User: Which surface of the toxin HigB-1 does this 91-residue minibinder cover?

Target: MRFVIVSKKSLALYTELKGAERYPPGIVDAFFDAIAMIDAIQDDKELLAFRGYHFEKLKGKLKAFHSLRLNKQYRLLVKLLEDGEGKYFEIADIDDYH

Starting binder: QLQLIAIPIVERDADGRLVIKAIFQRREYDREELRAALQKLIDLIDEMKREGQPGADDLREFAEYLLRFRLKLATDPEDRARIEAALAELQ

Backbone model:
């Protein structure tokens, strides 16, 4: 599916690996793996088959977001949006949710 | 051949401020289309700087990341030189 990067931090990480040192080993790889999965799927419901991501809509202050779990401490915040060409993901940030 | 292409889109947020989004999608690589879109972005940033509009530095940083992403994909020396010139213009 199409995806949009809106955070300068996430764009710098995705395009230049800038800021990778702030995360524990494996989190940046999981971030790239999650985005590669979003790129490869045809519909958001396909993420539900990959139970390790725990793809879910959030509640409360973050109810506009969905999350993909990167590990037991970090998640990738995204929005599922739609325009005239169909659904797409808006990639927000890696979030520390412990 | 479809490639993952980064396309800049300029929008206004709820406060009326200009923001750039980096759209990533699988498309045929058309270097002239991408060059033209990027030149429009550079021209907008320059206009914002001349008018003293807030947020020009944020847009410039976004444009630099998109240019560097394209530079990693570019193999034609003339494309690479044009991208490097655009990076210098953003300074």
């Amino acid at each position: 599916m199409r995806f949009v990067i809106v955070s300068k931090k996430s764009l710098a990480l995705y395009t230049e690996l800038k800021g990778a040192e702030r995360y524990p080993p494996g989190i940046v790889d999981a971030f790239f793996d999650a985005i590669a999965m979003i790129d490869a799927i045809q519909d958001d419901k396909e993420l539900l088959a990959f139970r390790g991501y725990h793809f879910e809509k959030l509640k409360g202050k973050l109810k506009a977001f969905h999350s993909l779990r990167l590990n037991k401490q970090y998640r990738l915040l995204v929005k599922l949006l739609e325009d005239g060409e169909g659904k797409y993901f808006e990639i927000a940030d890696i979030d520390d949710y412990h | 051949q479809l490639q993952l292409i980064a396309i800049p889109i300029v929008e206004r947020d709820a406060d009326g401020r200009l923001v750039i989004k980096a759209i990533f999608q699988r498309r045929e690589y058309d270097r002239e289309e991408l060059r033209a879109a990027l030149q429009k972005l550079i021209d907008l940033i320059d206009e914002m700087k001349r008018e003293g509009q807030p947020g020009a530095d944020d847009l410039r940083e976004f444009a630099e990341y998109l240019l560097r992403f394209r530079l990693k994909l570019a193999t034609d020396p003339e494309d690479r030189a044009r991208i490097e010139a655009a990076l210098a213009e953003l300074q």

Model: It covers the target's first strand, around F3 to I5, and the following helix, around K8 to E16. The binder's second strand pairs with that strand, while its second helix lies against the target's helix. All structures and binding changes here are computed, not measured, and reflect how a predictive model rates each mutant's interface.

User: Is the interaction likely to be reinforced by F62D in the binder?

Model: No, likely undermined severely. F62, in the second helix, rests against the target's V6, K8 and L11. With aspartate, no reliable complex emerges, probably because a small charged group suits this greasy patch poorly.

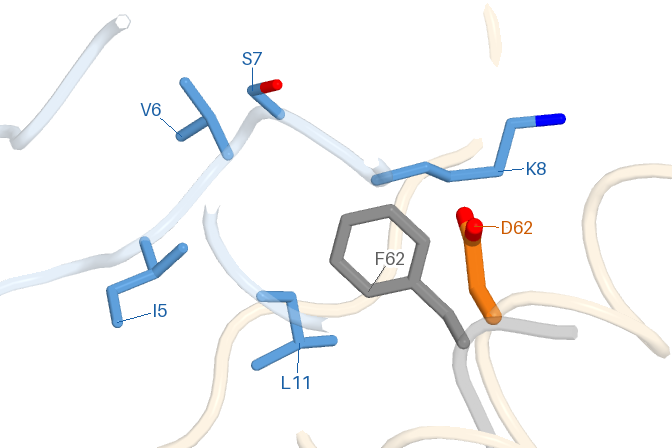
F62D overlaid on the earlier pose near V6, K8 and L11, with the old side chain gray, the new one orange and target residues blue. These views use one predicted model apiece and draw its polar contacts as dashes; the text goes by what most predictions agree on, which may be fewer bonds.

User: Is F24I a gain or a loss for binding?

Model: Seemingly a large loss. F24, in the second strand, forms a backbone hydrogen bond with the target's F3 and nestles among F3, I5, L11 and Y14. The mutant cannot be placed with confidence, suggesting that branched isoleucine cannot replace the flat ring.

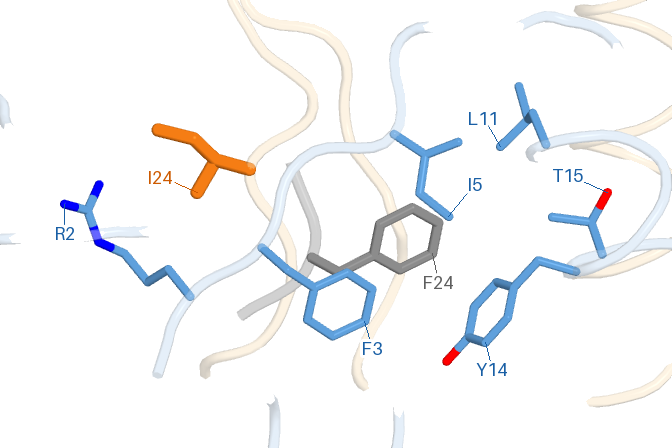
F24I overlaid on the earlier pose near target F3, I5, L11 and Y14.

User: Claim: the D58H mutant and the best design so far bind about equally. True or false?

Model: False; it is predicted to bind far worse. D58, in the second helix, forms a salt bridge with the target's K8. Histidine lacks the negative charge, which may explain why the binding position becomes uncertain.

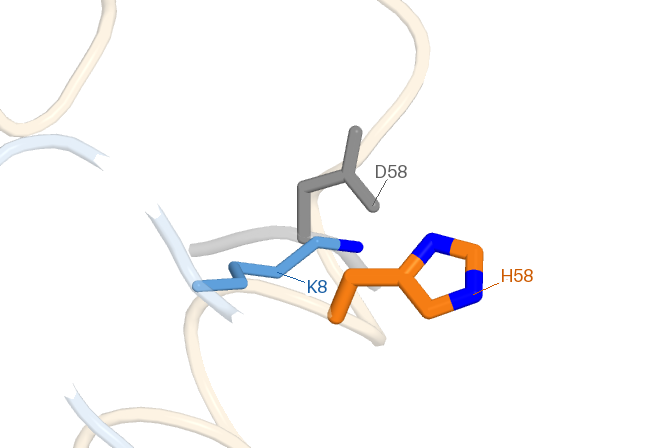
D58H overlaid on the earlier pose near target K8.

User: Is E61R likely to strengthen the interaction?

Model: No, likely to weaken it greatly. E61, a turn along from D58, leans on the target's K8 and pairs with its charge. Arginine presumably repels that lysine, and no dependable pose results.

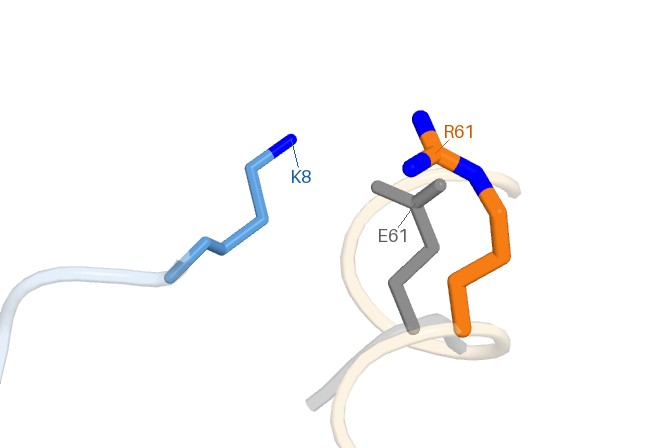
E61R overlaid on the earlier pose near target K8.

User: Gain or loss for F62L?

Model: Seemingly a loss. Leucine only grazes the target's L11, where phenylalanine also reaches V6 and K8, so it probably underfills the patch. The binder also loses K21's contact with V6, A22's backbone hydrogen bond to I5 and K72's salt bridge with E16.

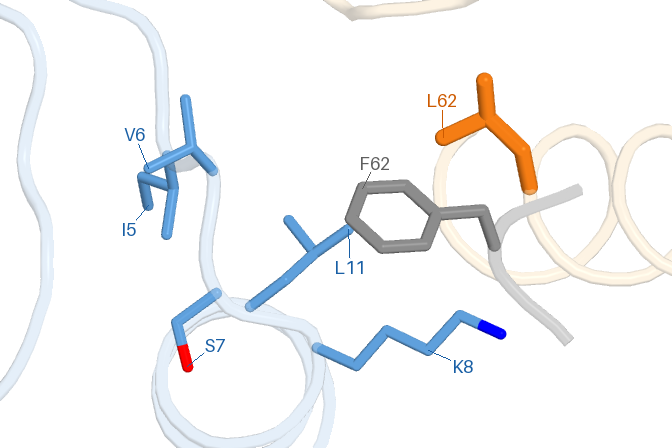
F62L near target V6, K8 and L11.

User: True or false: A22G leaves binding about equal.

Model: False; predicted binding is far worse. A22, in the second strand, bonds through its backbone to the target's I5, and the mutant has no trustworthy placement. Glycine could make the same bond, so its flexibility may be loosening the strand.

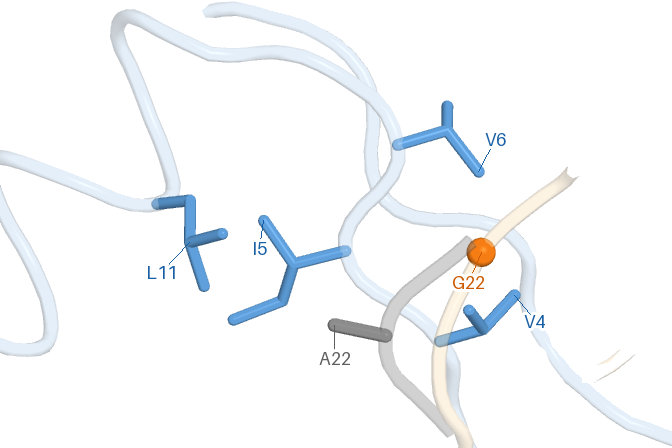
A22G near target V4, I5 and V6.

User: Is F62H likely to reinforce the interaction?

Model: No, likely to undermine it badly. The model cannot settle on a complex. Histidine keeps a ring, but one perhaps too small and polar for the target's V6 and L11.

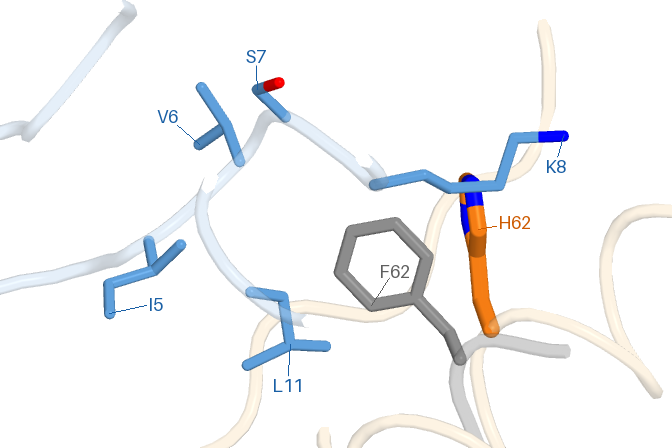
F62H overlaid on the earlier pose near target V6, K8 and L11.

User: Would you call D58A a gain or a loss?

Model: Seemingly a heavy loss. Alanine cannot form the salt bridge with the target's K8, and the pose is again uncertain. Since both histidine and alanine fare poorly, the missing charge is the likely cause.

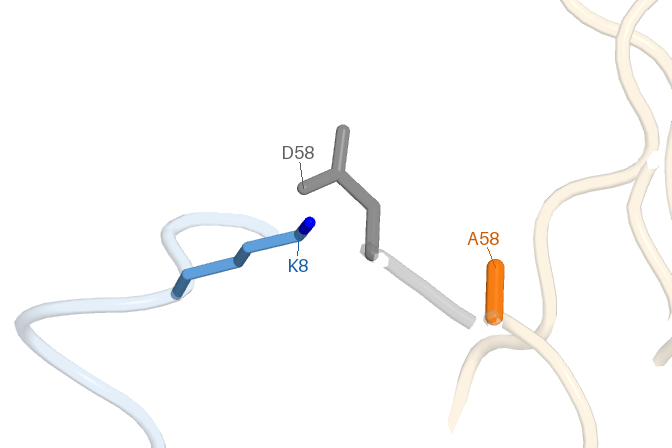
D58A near target K8.

User: Claim: L44A makes little difference to binding. True or false?

Model: False; it is predicted to bind far better and becomes the best design so far. Position 44, in the first helix, has no lasting target contact with either side chain. The binder's I23 gains the target's R2, while the K21–V6 contact and A22–I5 bond disappear. These shifts do not explain the gain, which may arise within the binder's fold.

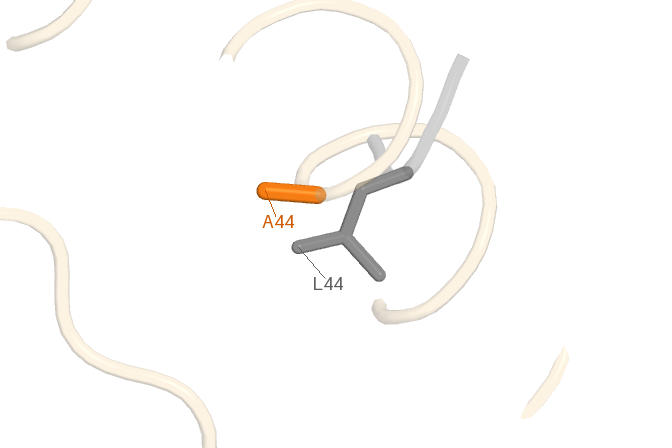
L44A, with no target residue close enough to draw.

User: Is adding Q25E likely to reinforce the interaction?

Model: No, likely left as is, so Q25 stays. Either side chain at this second-strand position lies against the target's R2. Glutamate could favor that arginine, but it also sits near the target's negative E85, so the effects may cancel.

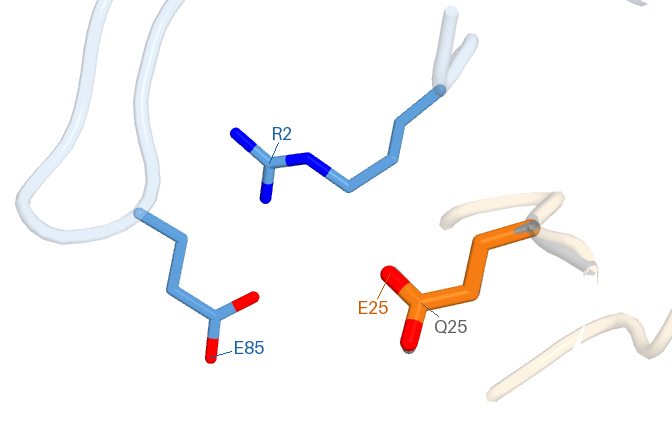
Q25E near target R2 and E85.

User: Is Y65T a gain or a loss?

Model: Seemingly a gain, and it is carried forward alongside L44A. Y65, in the second helix, touches the target's L11, A12 and E16 and hydrogen-bonds to K18; threonine keeps only L11. The binder's L66 loses L11 and F69 loses Y14, but K21 and F62 regain V6, and the A22–I5 bond returns. Removing the bulky ring may let the binder sit better along the strand.

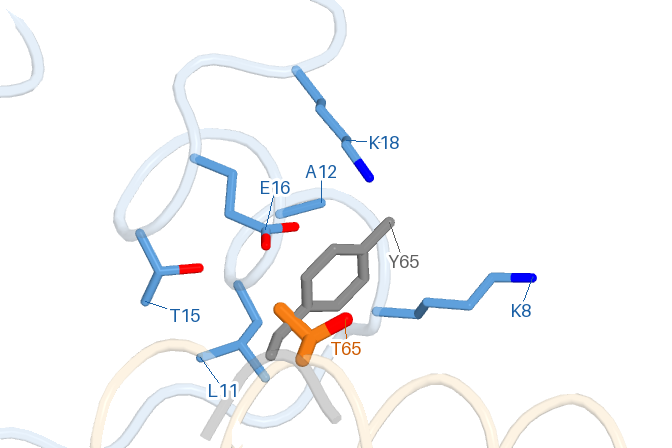
Y65T near target L11, A12, E16 and K18.

User: True or false: the I7R mutant binds about as well as the best design so far.

Model: False; it is predicted to bind better, so this swap is kept too. Position 7, in the first strand, makes no sustained contact with the target as isoleucine or arginine, so contacts leave the gain unexplained.

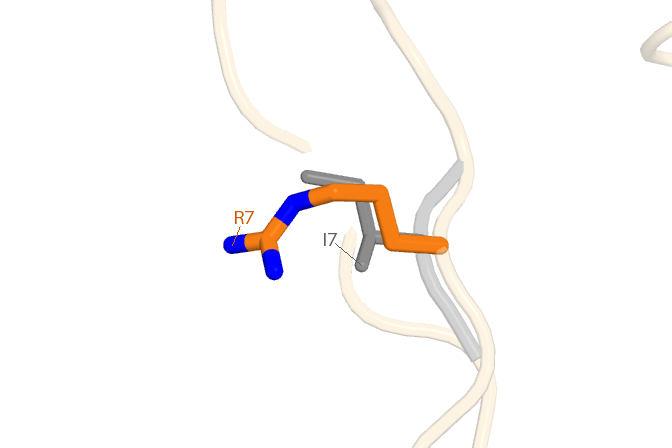
I7R, with no target residue close enough to draw.

User: Is F24W likely to strengthen the interaction?

Model: No, likely to weaken it sharply. Tryptophan keeps F24's target contacts, which now include T15, and the binder's L4 gains D39 while T65 gains T15. However, K21 leaves V4 and V6, and the A22–I5 bond breaks. The larger ring may pry the paired strands apart.

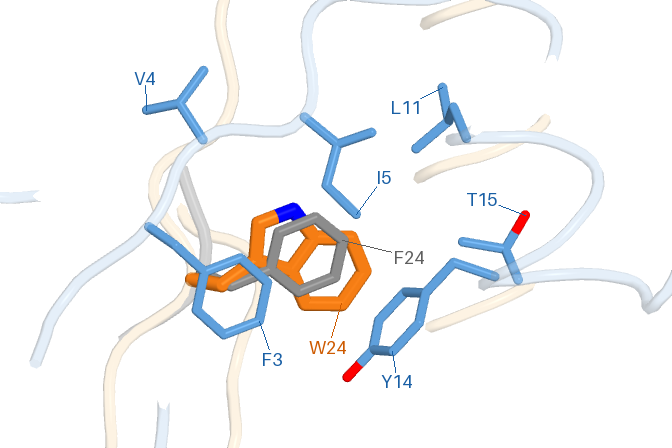
F24W near target F3, I5, L11, Y14 and T15.

User: On the present design, is Q25E a gain or a loss?

Model: Seemingly neither; a wash, and it is not kept. Glutamate again retains the target's R2 while sitting close to the like charge of E85.

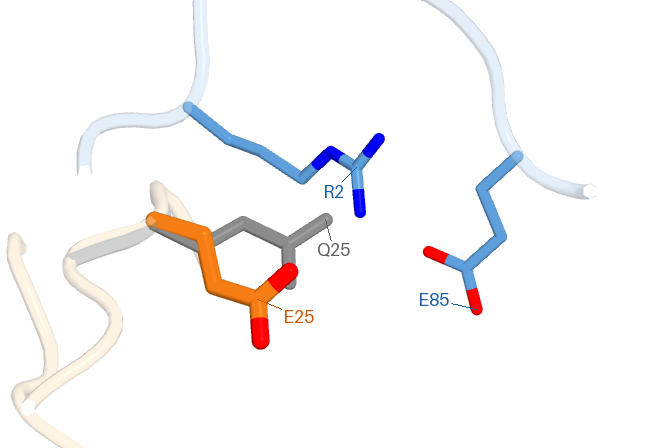
Q25E near target R2 and E85.

User: Claim: F24V leaves binding about equal. True or false?

Model: False; it is expected to bind far worse. Valine keeps the backbone bond and touches the target's F3, I5 and Y14, but no longer L11 or T15. The binder's L4, K21 and I23 also lose F3, V4 and R2, respectively. Valine appears too short to span both strand and helix.

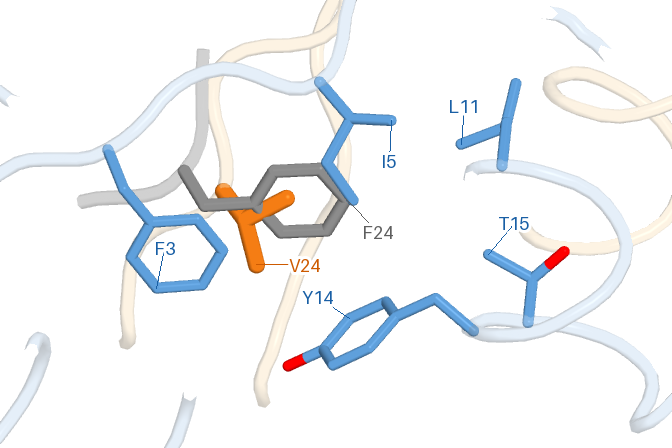
F24V near target F3, I5, L11, Y14 and T15.

User: Is the interaction likely to be reinforced by F62W?

Model: No, likely undermined greatly. F62 now touches the target's V6, S7, K8 and L11, whereas tryptophan keeps only K8 and L11. The binder's F69 gains Y14, but K21 loses V4 and V6, and the A22–I5 bond goes. With smaller and larger replacements both worse, this site seems to need phenylalanine's shape.

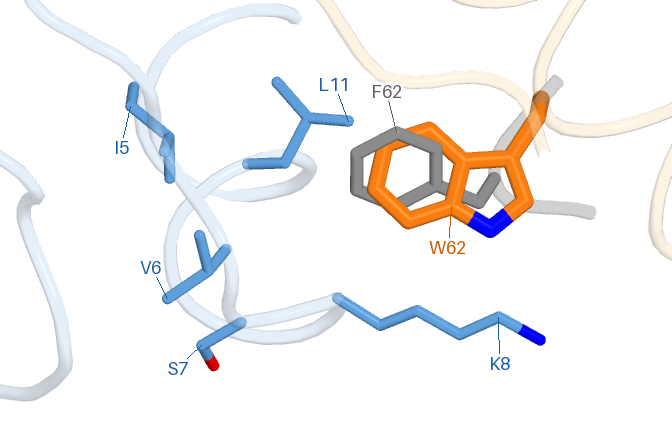
F62W near target V6, S7, K8 and L11.

User: Gain or loss for T65L?

Model: Seemingly neither, so threonine stays. Leucine reaches beyond the target's L11 to A12 and E16, while the binder's F24 loses T15. As with tyrosine, a wider reach here brings no predicted advantage.

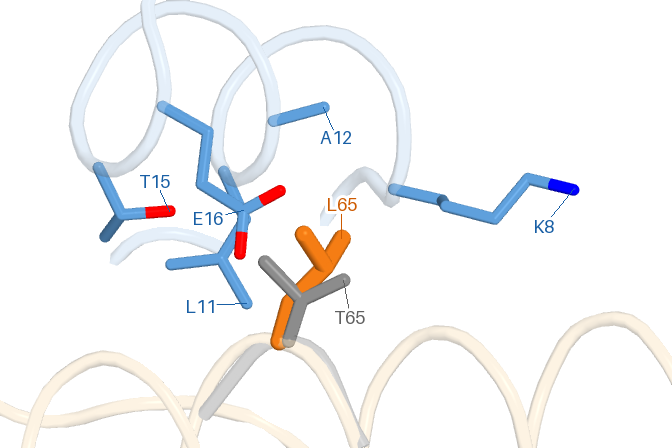
T65L near target L11, A12 and E16.

User: True or false: F24P binds about as well as the best design so far.

Model: False; it is predicted to bind far worse, with no convincing pose. Proline lacks both the aromatic ring and a backbone NH, so it probably disrupts the hydrophobic cluster as well as pairing with the target's F3.

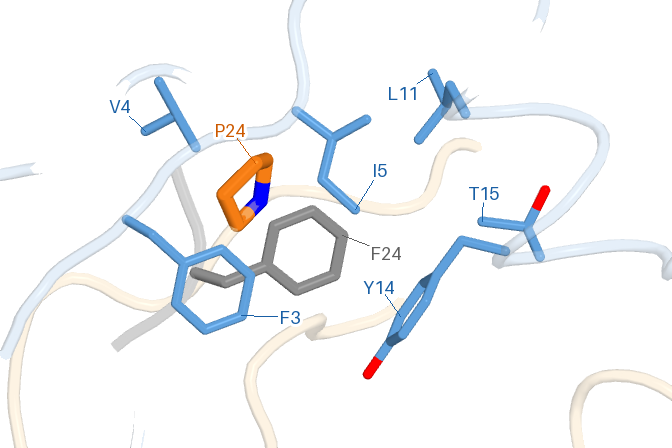
F24P overlaid on the earlier pose near target F3, I5, L11 and Y14.

User: Which design comes out best overall?

Model: The one carrying I7R+L44A+Y65T. It is predicted to bind far better than the start, with a confidently modelled interface.

Final binder: QLQLIARPIVERDADGRLVIKAIFQRREYDREELRAALQKLIDAIDEMKREGQPGADDLREFAETLLRFRLKLATDPEDRARIEAALAELQ

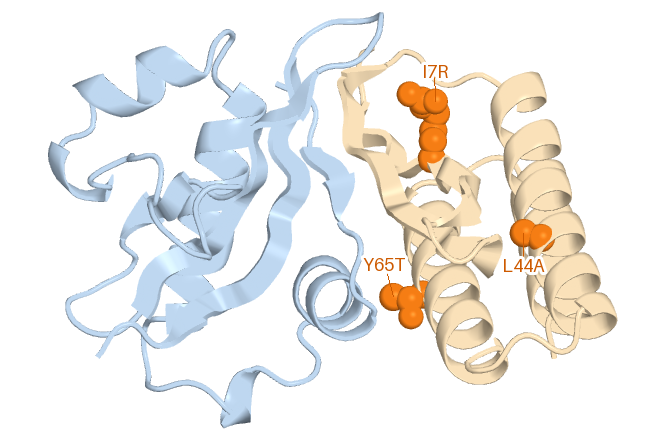
The final complex, with the target pale blue, the binder pale orange and side chains that differ from the start as orange spheres.

User: What does this target want from a binder?

Model: The predictions favor a strand that pairs with the target's F3 and I5, with alanine rather than glycine at binder position 22. They favor phenylalanine at 24, among the target's F3, I5, L11, Y14 and T15, and at 62, against V6 to K8 and L11. The target's K8 appears to want acidic partners at 58 and 61.

At 65, threonine is preferred to tyrosine and leucine does about as well, while 25 accepts glutamine or glutamate. Away from the interface, the predictions favor alanine at 44 and arginine at 7, for reasons the contacts do not reveal. They argue against shrinking or enlarging either key phenylalanine, putting glycine or proline in the pairing strand, and removing or reversing the charges facing K8.